Biochemist: The target is a DUF721 domain-containing protein from Acidobacteriaceae: MQNMRDILRGSLGRSLRELPDEDRLAAAWPVACGAALAGHGEVLHLDAERVLHVRVAGSEWMKQFLHMRSALANDLARIAAVRFNGIHFEEREVCGHGLARHPQNPRRSKR

The starting antibody Fv is: VH: QVQLQQSGAELMKPGASVKISCKATGYTFTSYAMAWVKQRPGHGLEWIGEILAKYDYLNYNEKFKGKATFTADTSSNTAYMQLSSLTSEDSAVYYCARGSPRPGVLEYWGQGTTLTVSS VL: DIQMTQTTSSLSASLGDRVTISCRASQDIFFKLNWYQQKPDGTVKLLIYYASRLQSGVPSRFSGSGSGTDYSLTISNLEQEDIATYFCQQIGIRPLTFGGGTKLEIK

Predicted complex (target, then binder):
Amino acid sequence: MQNMRDILRGSLGRSLRELPDEDRLAAAWPVACGAALAGHGEVLHLDAERVLHVRVAGSEWMKQFLHMRSALANDLARIAAVRFNGIHFEEREVCGHGLARHPQNPRRSKR
Amino acid sequence: QVQLQQSGAELMKPGASVKISCKATGYTFTSYAMAWVKQRPGHGLEWIGEILAKYDYLNYNEKFKGKATFTADTSSNTAYMQLSSLTSEDSAVYYCARGSPRPGVLEYWGQGTTLTVSS
Amino acid sequence: DIQMTQTTSSLSASLGDRVTISCRASQDIFFKLNWYQQKPDGTVKLLIYYASRLQSGVPSRFSGSGSGTDYSLTISNLEQEDIATYFCQQIGIRPLTFGGGTKLEIK
């Protein structure tokens, strides 16, 4: 596992200084989490109260992320050089819009 | 409207256990953490810890590990805190408080439950 | 643990006064500070979060300020209903810790 300095210089350092805070935090996410966890969370946005919203892929990962919340927030702030107020983890289910006008397409059967 | 209704005052003897309840109404109970706070006269407030029932997430202040145990009944929207091996140091007012999407922010508080431990 | 200090434990003021209550953290908490009001009957409510943001439904005569280790709650135009004890809380590092409280009385 590479140390923090090498990761910052190799992939994130110079380009981070040119990005908005939200994008810098998103770029720092995989570095702060490490390979095992990064794919189970998705940075959504940094809200007007400077809380970072992160979608978590299922309830089994929520408990892990909640235990790590303070440490992740501190690491993200350091890696991205961004002050923010913390992380809100959420599970978001994508609901179909209730305005769909046609039922199941009859042509879709497999032959 | 969010309301947290706590169980009534308790008078207990040293060595006993007590369970304080906090019934929540006005929001989706499982979507928010419930925190517990201790207040002794002249000692301010102490954060005991929190439970987020949806994910079986428990976080205790190390000072209260072994003293406090959090549970929740999602069918009745009620959080519980059990205090074990009571001593006079456990005499206090105990609050439940609902967390927020804003980390660490305790938005709504119960009315408090007074616990008196005396021989 | 982060120690939160409210040096003034009790404060008296007159109706209409501007009152400032101080809170100091043992280390930089980067604006991660809340203020709570506890009425004499024990009722607690959130006033200010993240050092300066006003909670919905709280009168605008309440304000928060500060940075680093030093934070303040200000009540402009003190009213009778403001008789309470005021607590600061840091939320940067677990365990979350509170100040000892400042009891506000009206002469």

Where do they meet?

Structural biologist: The heavy chain, HC, covers the target's helical residues M62, K63, L66 and H67, and reaches E91. It shares a neighboring surface, around E49, V51 and N85 to H88, with the light chain, LC. Binder residues carry HC or LC, unprefixed residues are the target's, and numbering is sequential along each chain. All structures and binding effects here are computed, not measured.

Biochemist: Say whether HC L58→A + HC P101→S + HC R102→V + LC R94→Y raises predicted binding.

Structural biologist: It doesn't; it lowers it sharply. HC R102 gives up its salt bridge to E49, and HC P101 its ring against H88. No reliable pose emerges, so the cause is unclear.

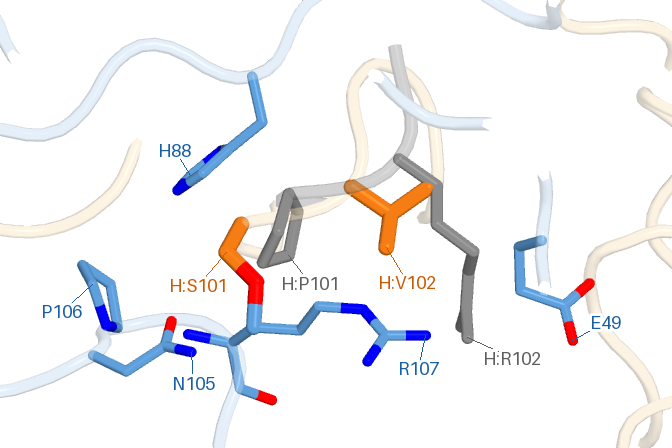
HC P101→S + HC R102→V near E49 and H88, with old side chains gray, new ones orange and target residues blue. The close-ups each come from a single predicted structure, whose polar contacts are dashed; the text goes by what most predictions agree on, which may be fewer bonds.

Biochemist: Does HC Y55→W improve or worsen modelled binding?

Structural biologist: Worsens it greatly. Tyrosine rests against S59 and M62 and hydrogen-bonds to E91. Tryptophan is bulkier and lacks the hydroxyl, which may explain why the variant can't be placed confidently.

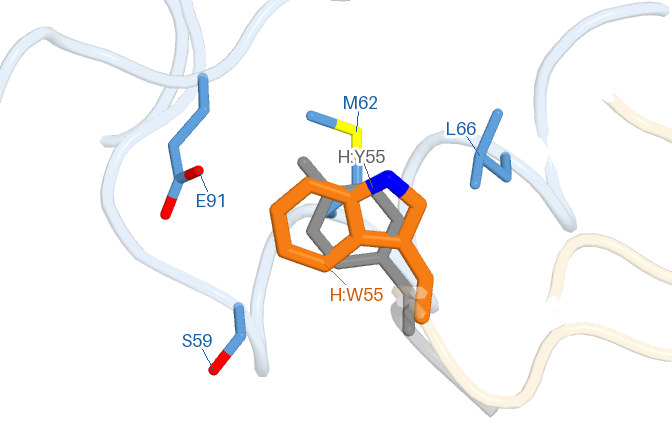
HC Y55→W with S59, M62, L66 and E91.

Biochemist: Would LC F31→Q + LC R94→G improve affinity?

Structural biologist: Yes, predicted affinity improves, making this the template, the best design so far and the base for further changes. LC F31 only grazed R83, while LC R94 sat near the similarly positive R69. Neither replacement makes steady contact, so relief of repulsion is plausible, though not isolated.

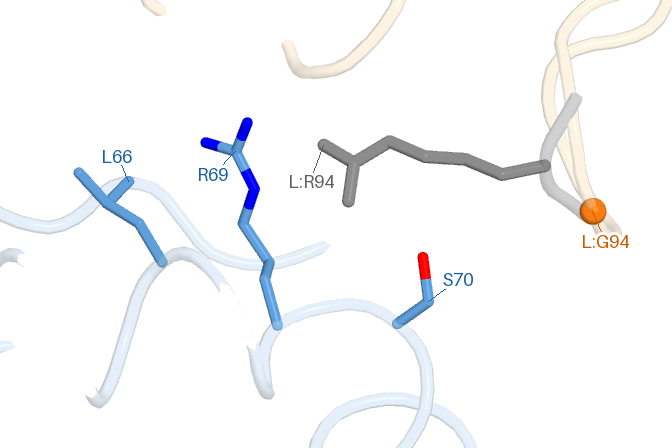
LC R94→G near L66, R69 and S70.

Biochemist: Say whether LC Y49→W + LC R53→K raises computed binding.

Structural biologist: It doesn't; it falls steeply, with no dependable pose. Both original residues lie against E49, the tyrosine hydrogen-bonding to it and the arginine to A48's backbone. The replacements may not reproduce that geometry.

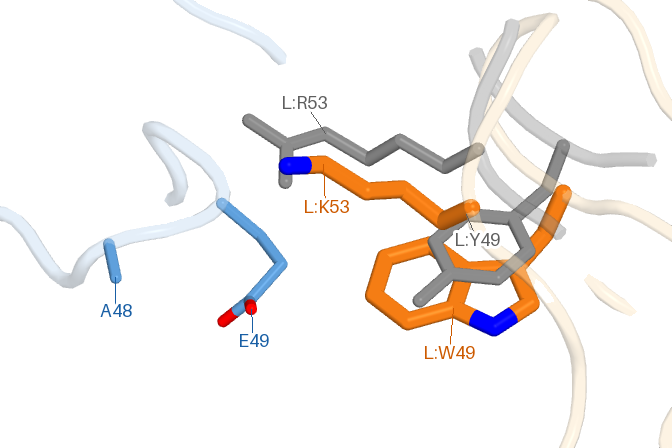
LC Y49→W + LC R53→K beside A48 and E49.

Biochemist: Can you tell me whether HC Y27→M + LC Y49→H improves or worsens binding?

Structural biologist: Worsens it greatly, in the prediction. LC H49 keeps the hydrogen bond to E49 but loses the packing, and HC P103 leaves I87. New contacts, HC L52 against L66 and an LC R53 salt bridge to E49, apparently don't compensate. HC position 27 has no steady contact either way, but could matter indirectly.

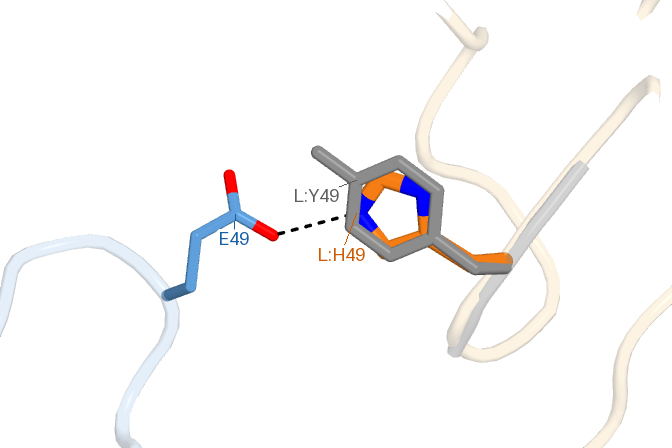
LC Y49→H beside E49.

Biochemist: Does HC Y55→V improve affinity?

Structural biologist: No, expected affinity drops sharply, and the pose is uncertain. The template's tyrosine spans S59, M62 and L66 and bonds to E91. With larger and smaller replacements both losing, its shape and hydroxyl probably matter.

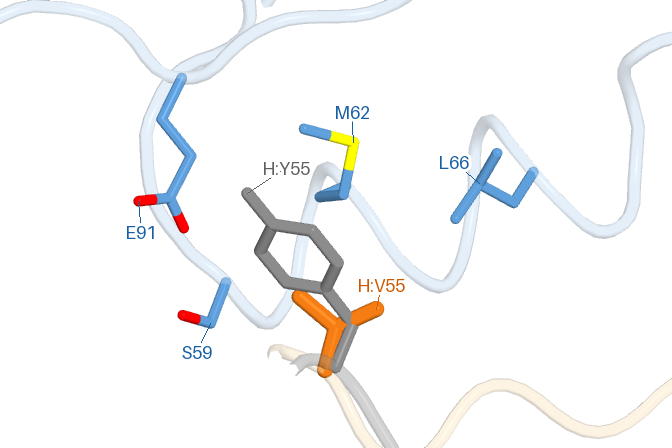
HC Y55→V with S59, M62, L66 and E91.

Biochemist: Say whether HC E50→I + LC Y49→Q raises predicted binding.

Structural biologist: It doesn't; it lowers it greatly, leaving no trustworthy pose. HC E50 had no steady target contact, whereas LC Y49 loses its ring against E49. Every variant replacing that tyrosine suffers, although none changes it alone.

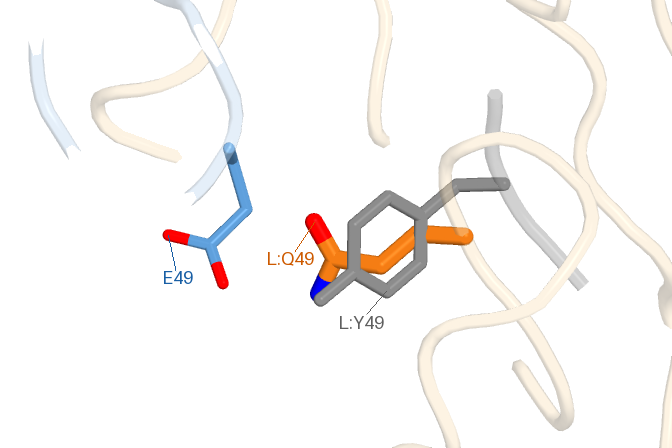
LC Y49→Q beside E49.

Biochemist: Is modelled binding better or worse with HC D56→I + HC L58→P + HC P101→T + HC P103→I?

Structural biologist: Far worse. In the template, HC D56 has a backbone hydrogen bond with K63, HC P101 meets H88, and HC P103 nestles against V51, G86 and I87. Adding and removing prolines could reshape both loops, but the new arrangement is unresolved.

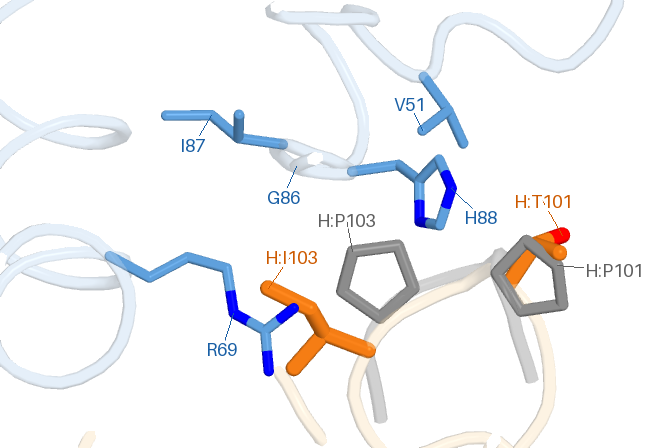
HC P101→T + HC P103→I, laid onto the earlier pose, near V51, G86, I87 and H88.

Biochemist: Would HC R102→Y improve affinity?

Structural biologist: No, computed affinity drops. Tyrosine trades the E49 salt bridge for a hydrogen bond to D47 and packing against E49 and V51. The pose shifts: LC R53 pairs with E49, and HC P103 leaves V51, G86 and I87 for R69. That seems a poor exchange.

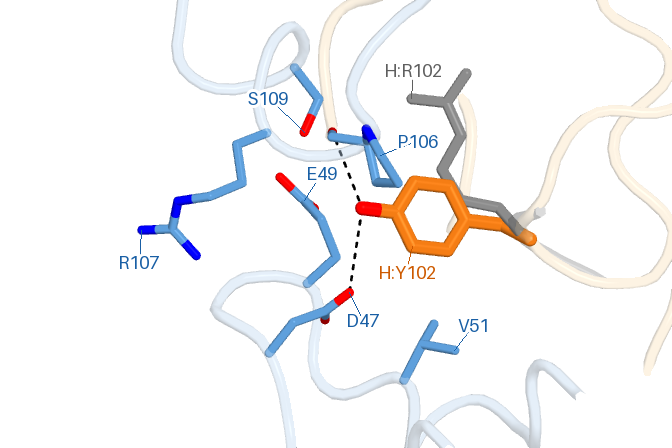
HC R102→Y near D47, E49 and V51, with the old binder laid onto the new pose.

Biochemist: Say whether HC A33→E raises predicted binding.

Structural biologist: It does, and this becomes the template. Alanine made no steady contact; glutamate reaches R69 and forms a salt bridge, while HC L52 settles against L66. Complementing that positive charge probably explains the gain.

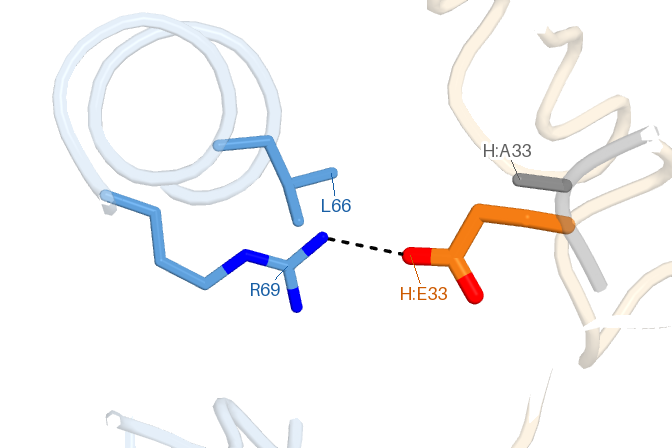
HC A33→E near L66 and R69.

Biochemist: Does HC D56→N + HC P101→Y + LC F30→L + LC R53→N improve or worsen binding?

Structural biologist: Neither; the prediction looks neutral, so the template stays. HC N56 keeps the backbone bond with K63. HC Y101 hydrogen-bonds to E49 and lies against H53 and H88, and LC L30 engages R83 more closely. However, LC N53 loses the A48 bond and only brushes E49, so gains and losses may cancel.

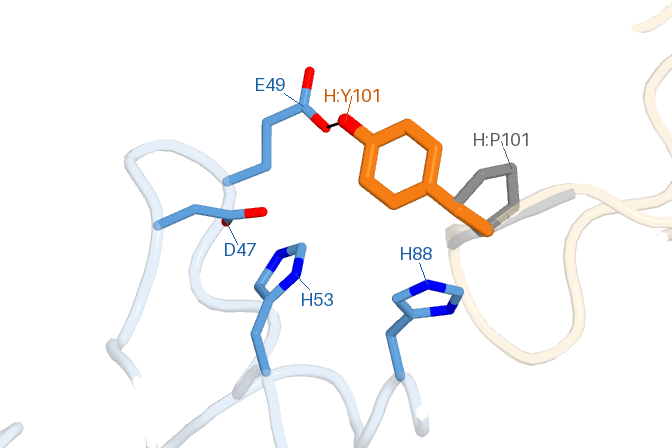
HC P101→Y with D47, E49, H53 and H88.

Biochemist: Would HC K54→R + HC Y57→N + LC D28→F + LC G92→L improve affinity?

Structural biologist: No, predicted affinity plunges, without a convincing pose. HC Y57 covered L66 and H67, while the others made only glancing contacts. Losing its ring is a plausible but unproven cause.

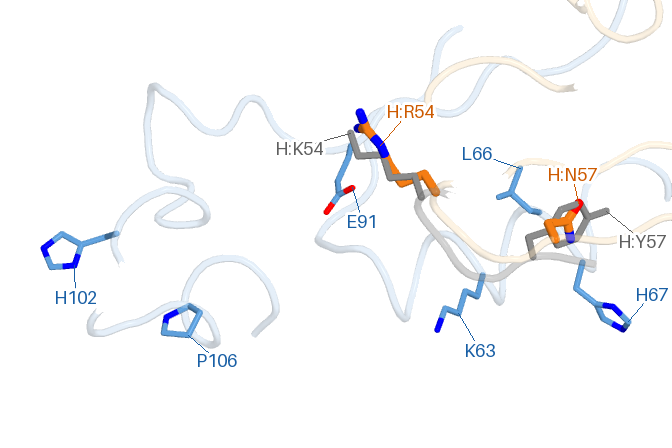
HC K54→R + HC Y57→N near K63, L66, H67 and E91.

Biochemist: Say whether HC T30→A + HC L58→T raises modelled binding.

Structural biologist: It doesn't; binding is flat, and neither is kept. HC position 30 still lacks steady contact, and HC position 58 still skims H67. HC Y55 gains packing with L66 and HC D56 a salt bridge to K63, without evident benefit.

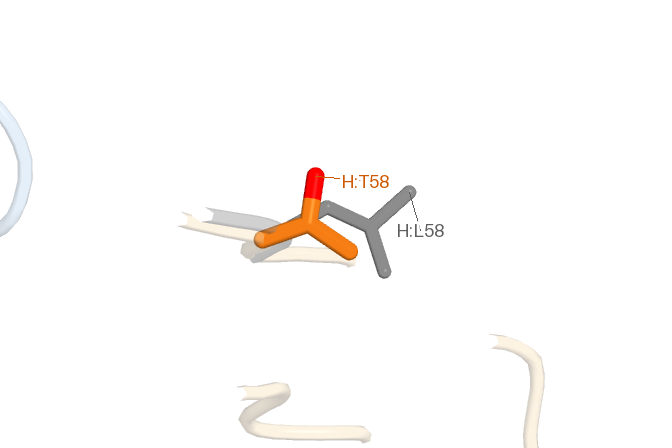
HC L58→T, with no target residue close enough to draw.

Biochemist: Can you tell me whether HC L52→F + LC G92→L + LC I93→N + LC L96→R improves or worsens predicted binding?

Structural biologist: Improves it, and all enter the template. HC F52 keeps contact with L66, LC L92 and LC N93 brush S70 and N74, and LC R96 hydrogen-bonds to S70. Elsewhere, HC E50 gains a salt bridge to R69 and HC Y55 meets L66. Fuller coverage of this helical surface may help, but no single change earns the credit.

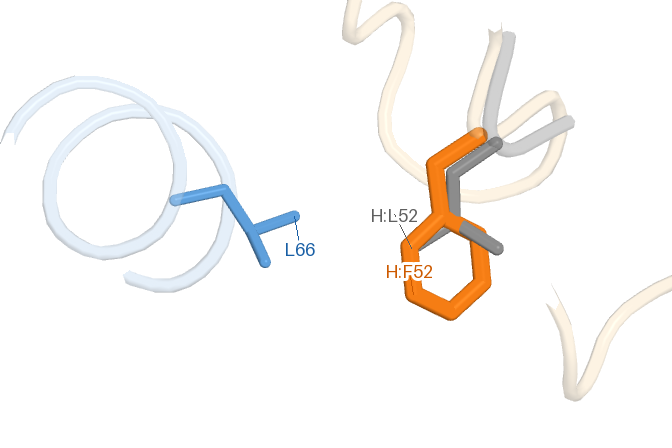
HC L52→F beside L66.

Biochemist: Does HC L58→T alone improve affinity?

Structural biologist: No, expected affinity is steady, so leucine stays. Either side chain merely grazes H67, which suggests a peripheral position.

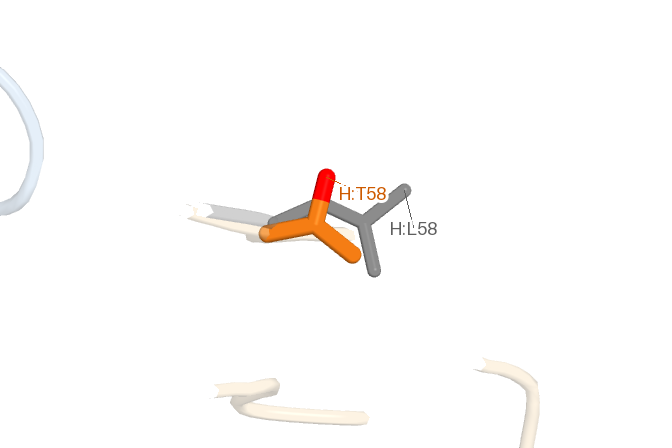
HC L58→T, with no target residue within drawing range.

Biochemist: Say whether HC E33→A + HC P101→G + LC Q31→L + LC R53→K raises computed binding.

Structural biologist: It doesn't; it lowers it sharply. R69 loses its salt bridges to HC E33 and HC E50. HC G101 retains the backbone bond to H88 without the packing, and LC K53 releases A48 and E49. LC position 31 still skims R83. The losses probably outweigh a new bond from LC K32 to F84's backbone.

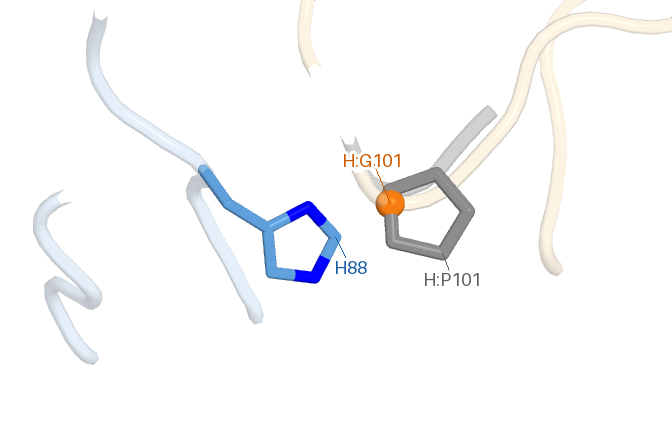
HC P101→G beside H88.

Biochemist: Does HC R102→W improve or worsen modelled binding?

Structural biologist: Worsens it greatly. Tryptophan lies against E49, V51 and R107 but cannot keep the E49 salt bridge, and HC E50 loses its pairing with R69. As with tyrosine, aromatic packing seems a poor substitute for charge.

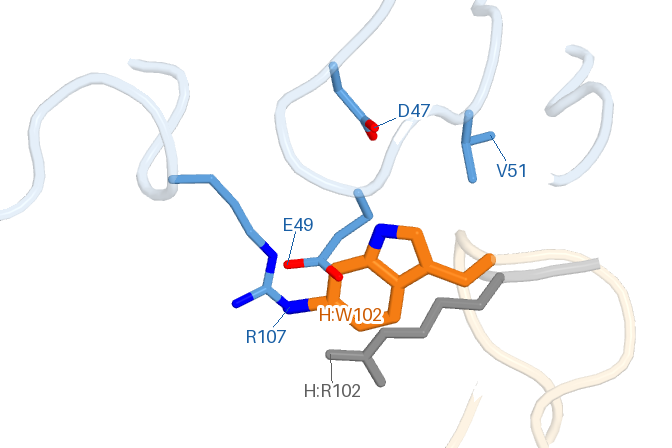
HC R102→W with D47, E49, V51 and R107.

Biochemist: Would HC F52→L + HC P101→T + LC L33→V + LC R96→L improve affinity?

Structural biologist: No, predicted affinity is steady, and the template stands. HC T101 preserves the H88 contacts, and LC position 33 stays off the interface. HC L52 and HC Y55 loosen from L66, and LC L96 loses the S70 bond, so HC F52 and LC R96 look dispensable in this combination.

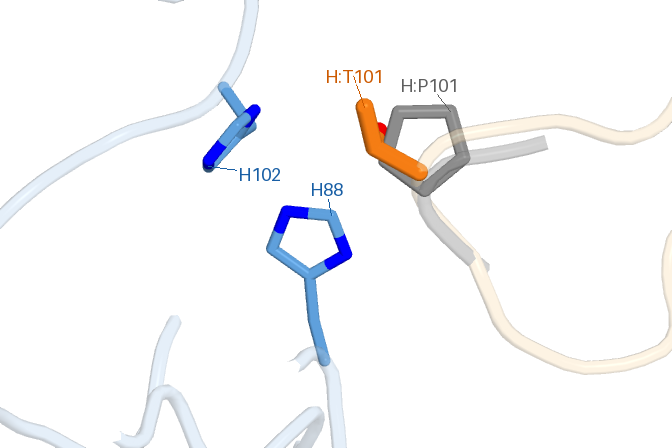
HC P101→T near the target's H88 and H102.

Biochemist: Which design is best overall?

Structural biologist: The one carrying HC A33→E + HC L52→F + LC F31→Q + LC G92→L + LC I93→N + LC R94→G + LC L96→R. Its interface is confidently modelled, and its predicted binding is far better than at the start: VH: QVQLQQSGAELMKPGASVKISCKATGYTFTSYEMAWVKQRPGHGLEWIGEIFAKYDYLNYNEKFKGKATFTADTSSNTAYMQLSSLTSEDSAVYYCARGSPRPGVLEYWGQGTTLTVSS VL: DIQMTQTTSSLSASLGDRVTISCRASQDIFQKLNWYQQKPDGTVKLLIYYASRLQSGVPSRFSGSGSGTDYSLTISNLEQEDIATYFCQQILNGPRTFGGGTKLEIK

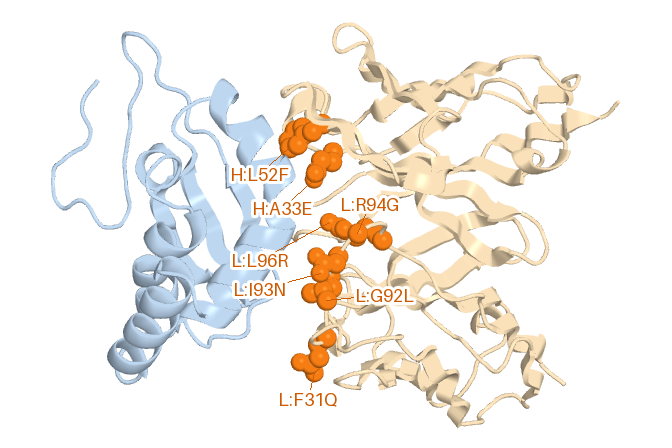
The whole final complex, target pale blue and binder pale orange, with side chains differing from the start as orange spheres.

Biochemist: What does this target want from a binder?

Structural biologist: The predictions favor complementary charge: HC E33 and HC E50 facing R69, and HC R102 facing E49. They favor tyrosine at HC position 55, combining helix packing with a hydrogen bond to E91. Less directly, grouped changes support keeping HC Y57 over L66 and H67, LC Y49 against E49, and compact HC P103 against V51, G86 and I87. HC position 58 accepts threonine, and HC position 101 accepts threonine or tyrosine in some combinations.

They disfavor aromatics replacing HC R102, and tryptophan or valine replacing HC Y55. More tentatively, they argue against lysine replacing LC R53, and against a positive charge at LC position 94, beside R69.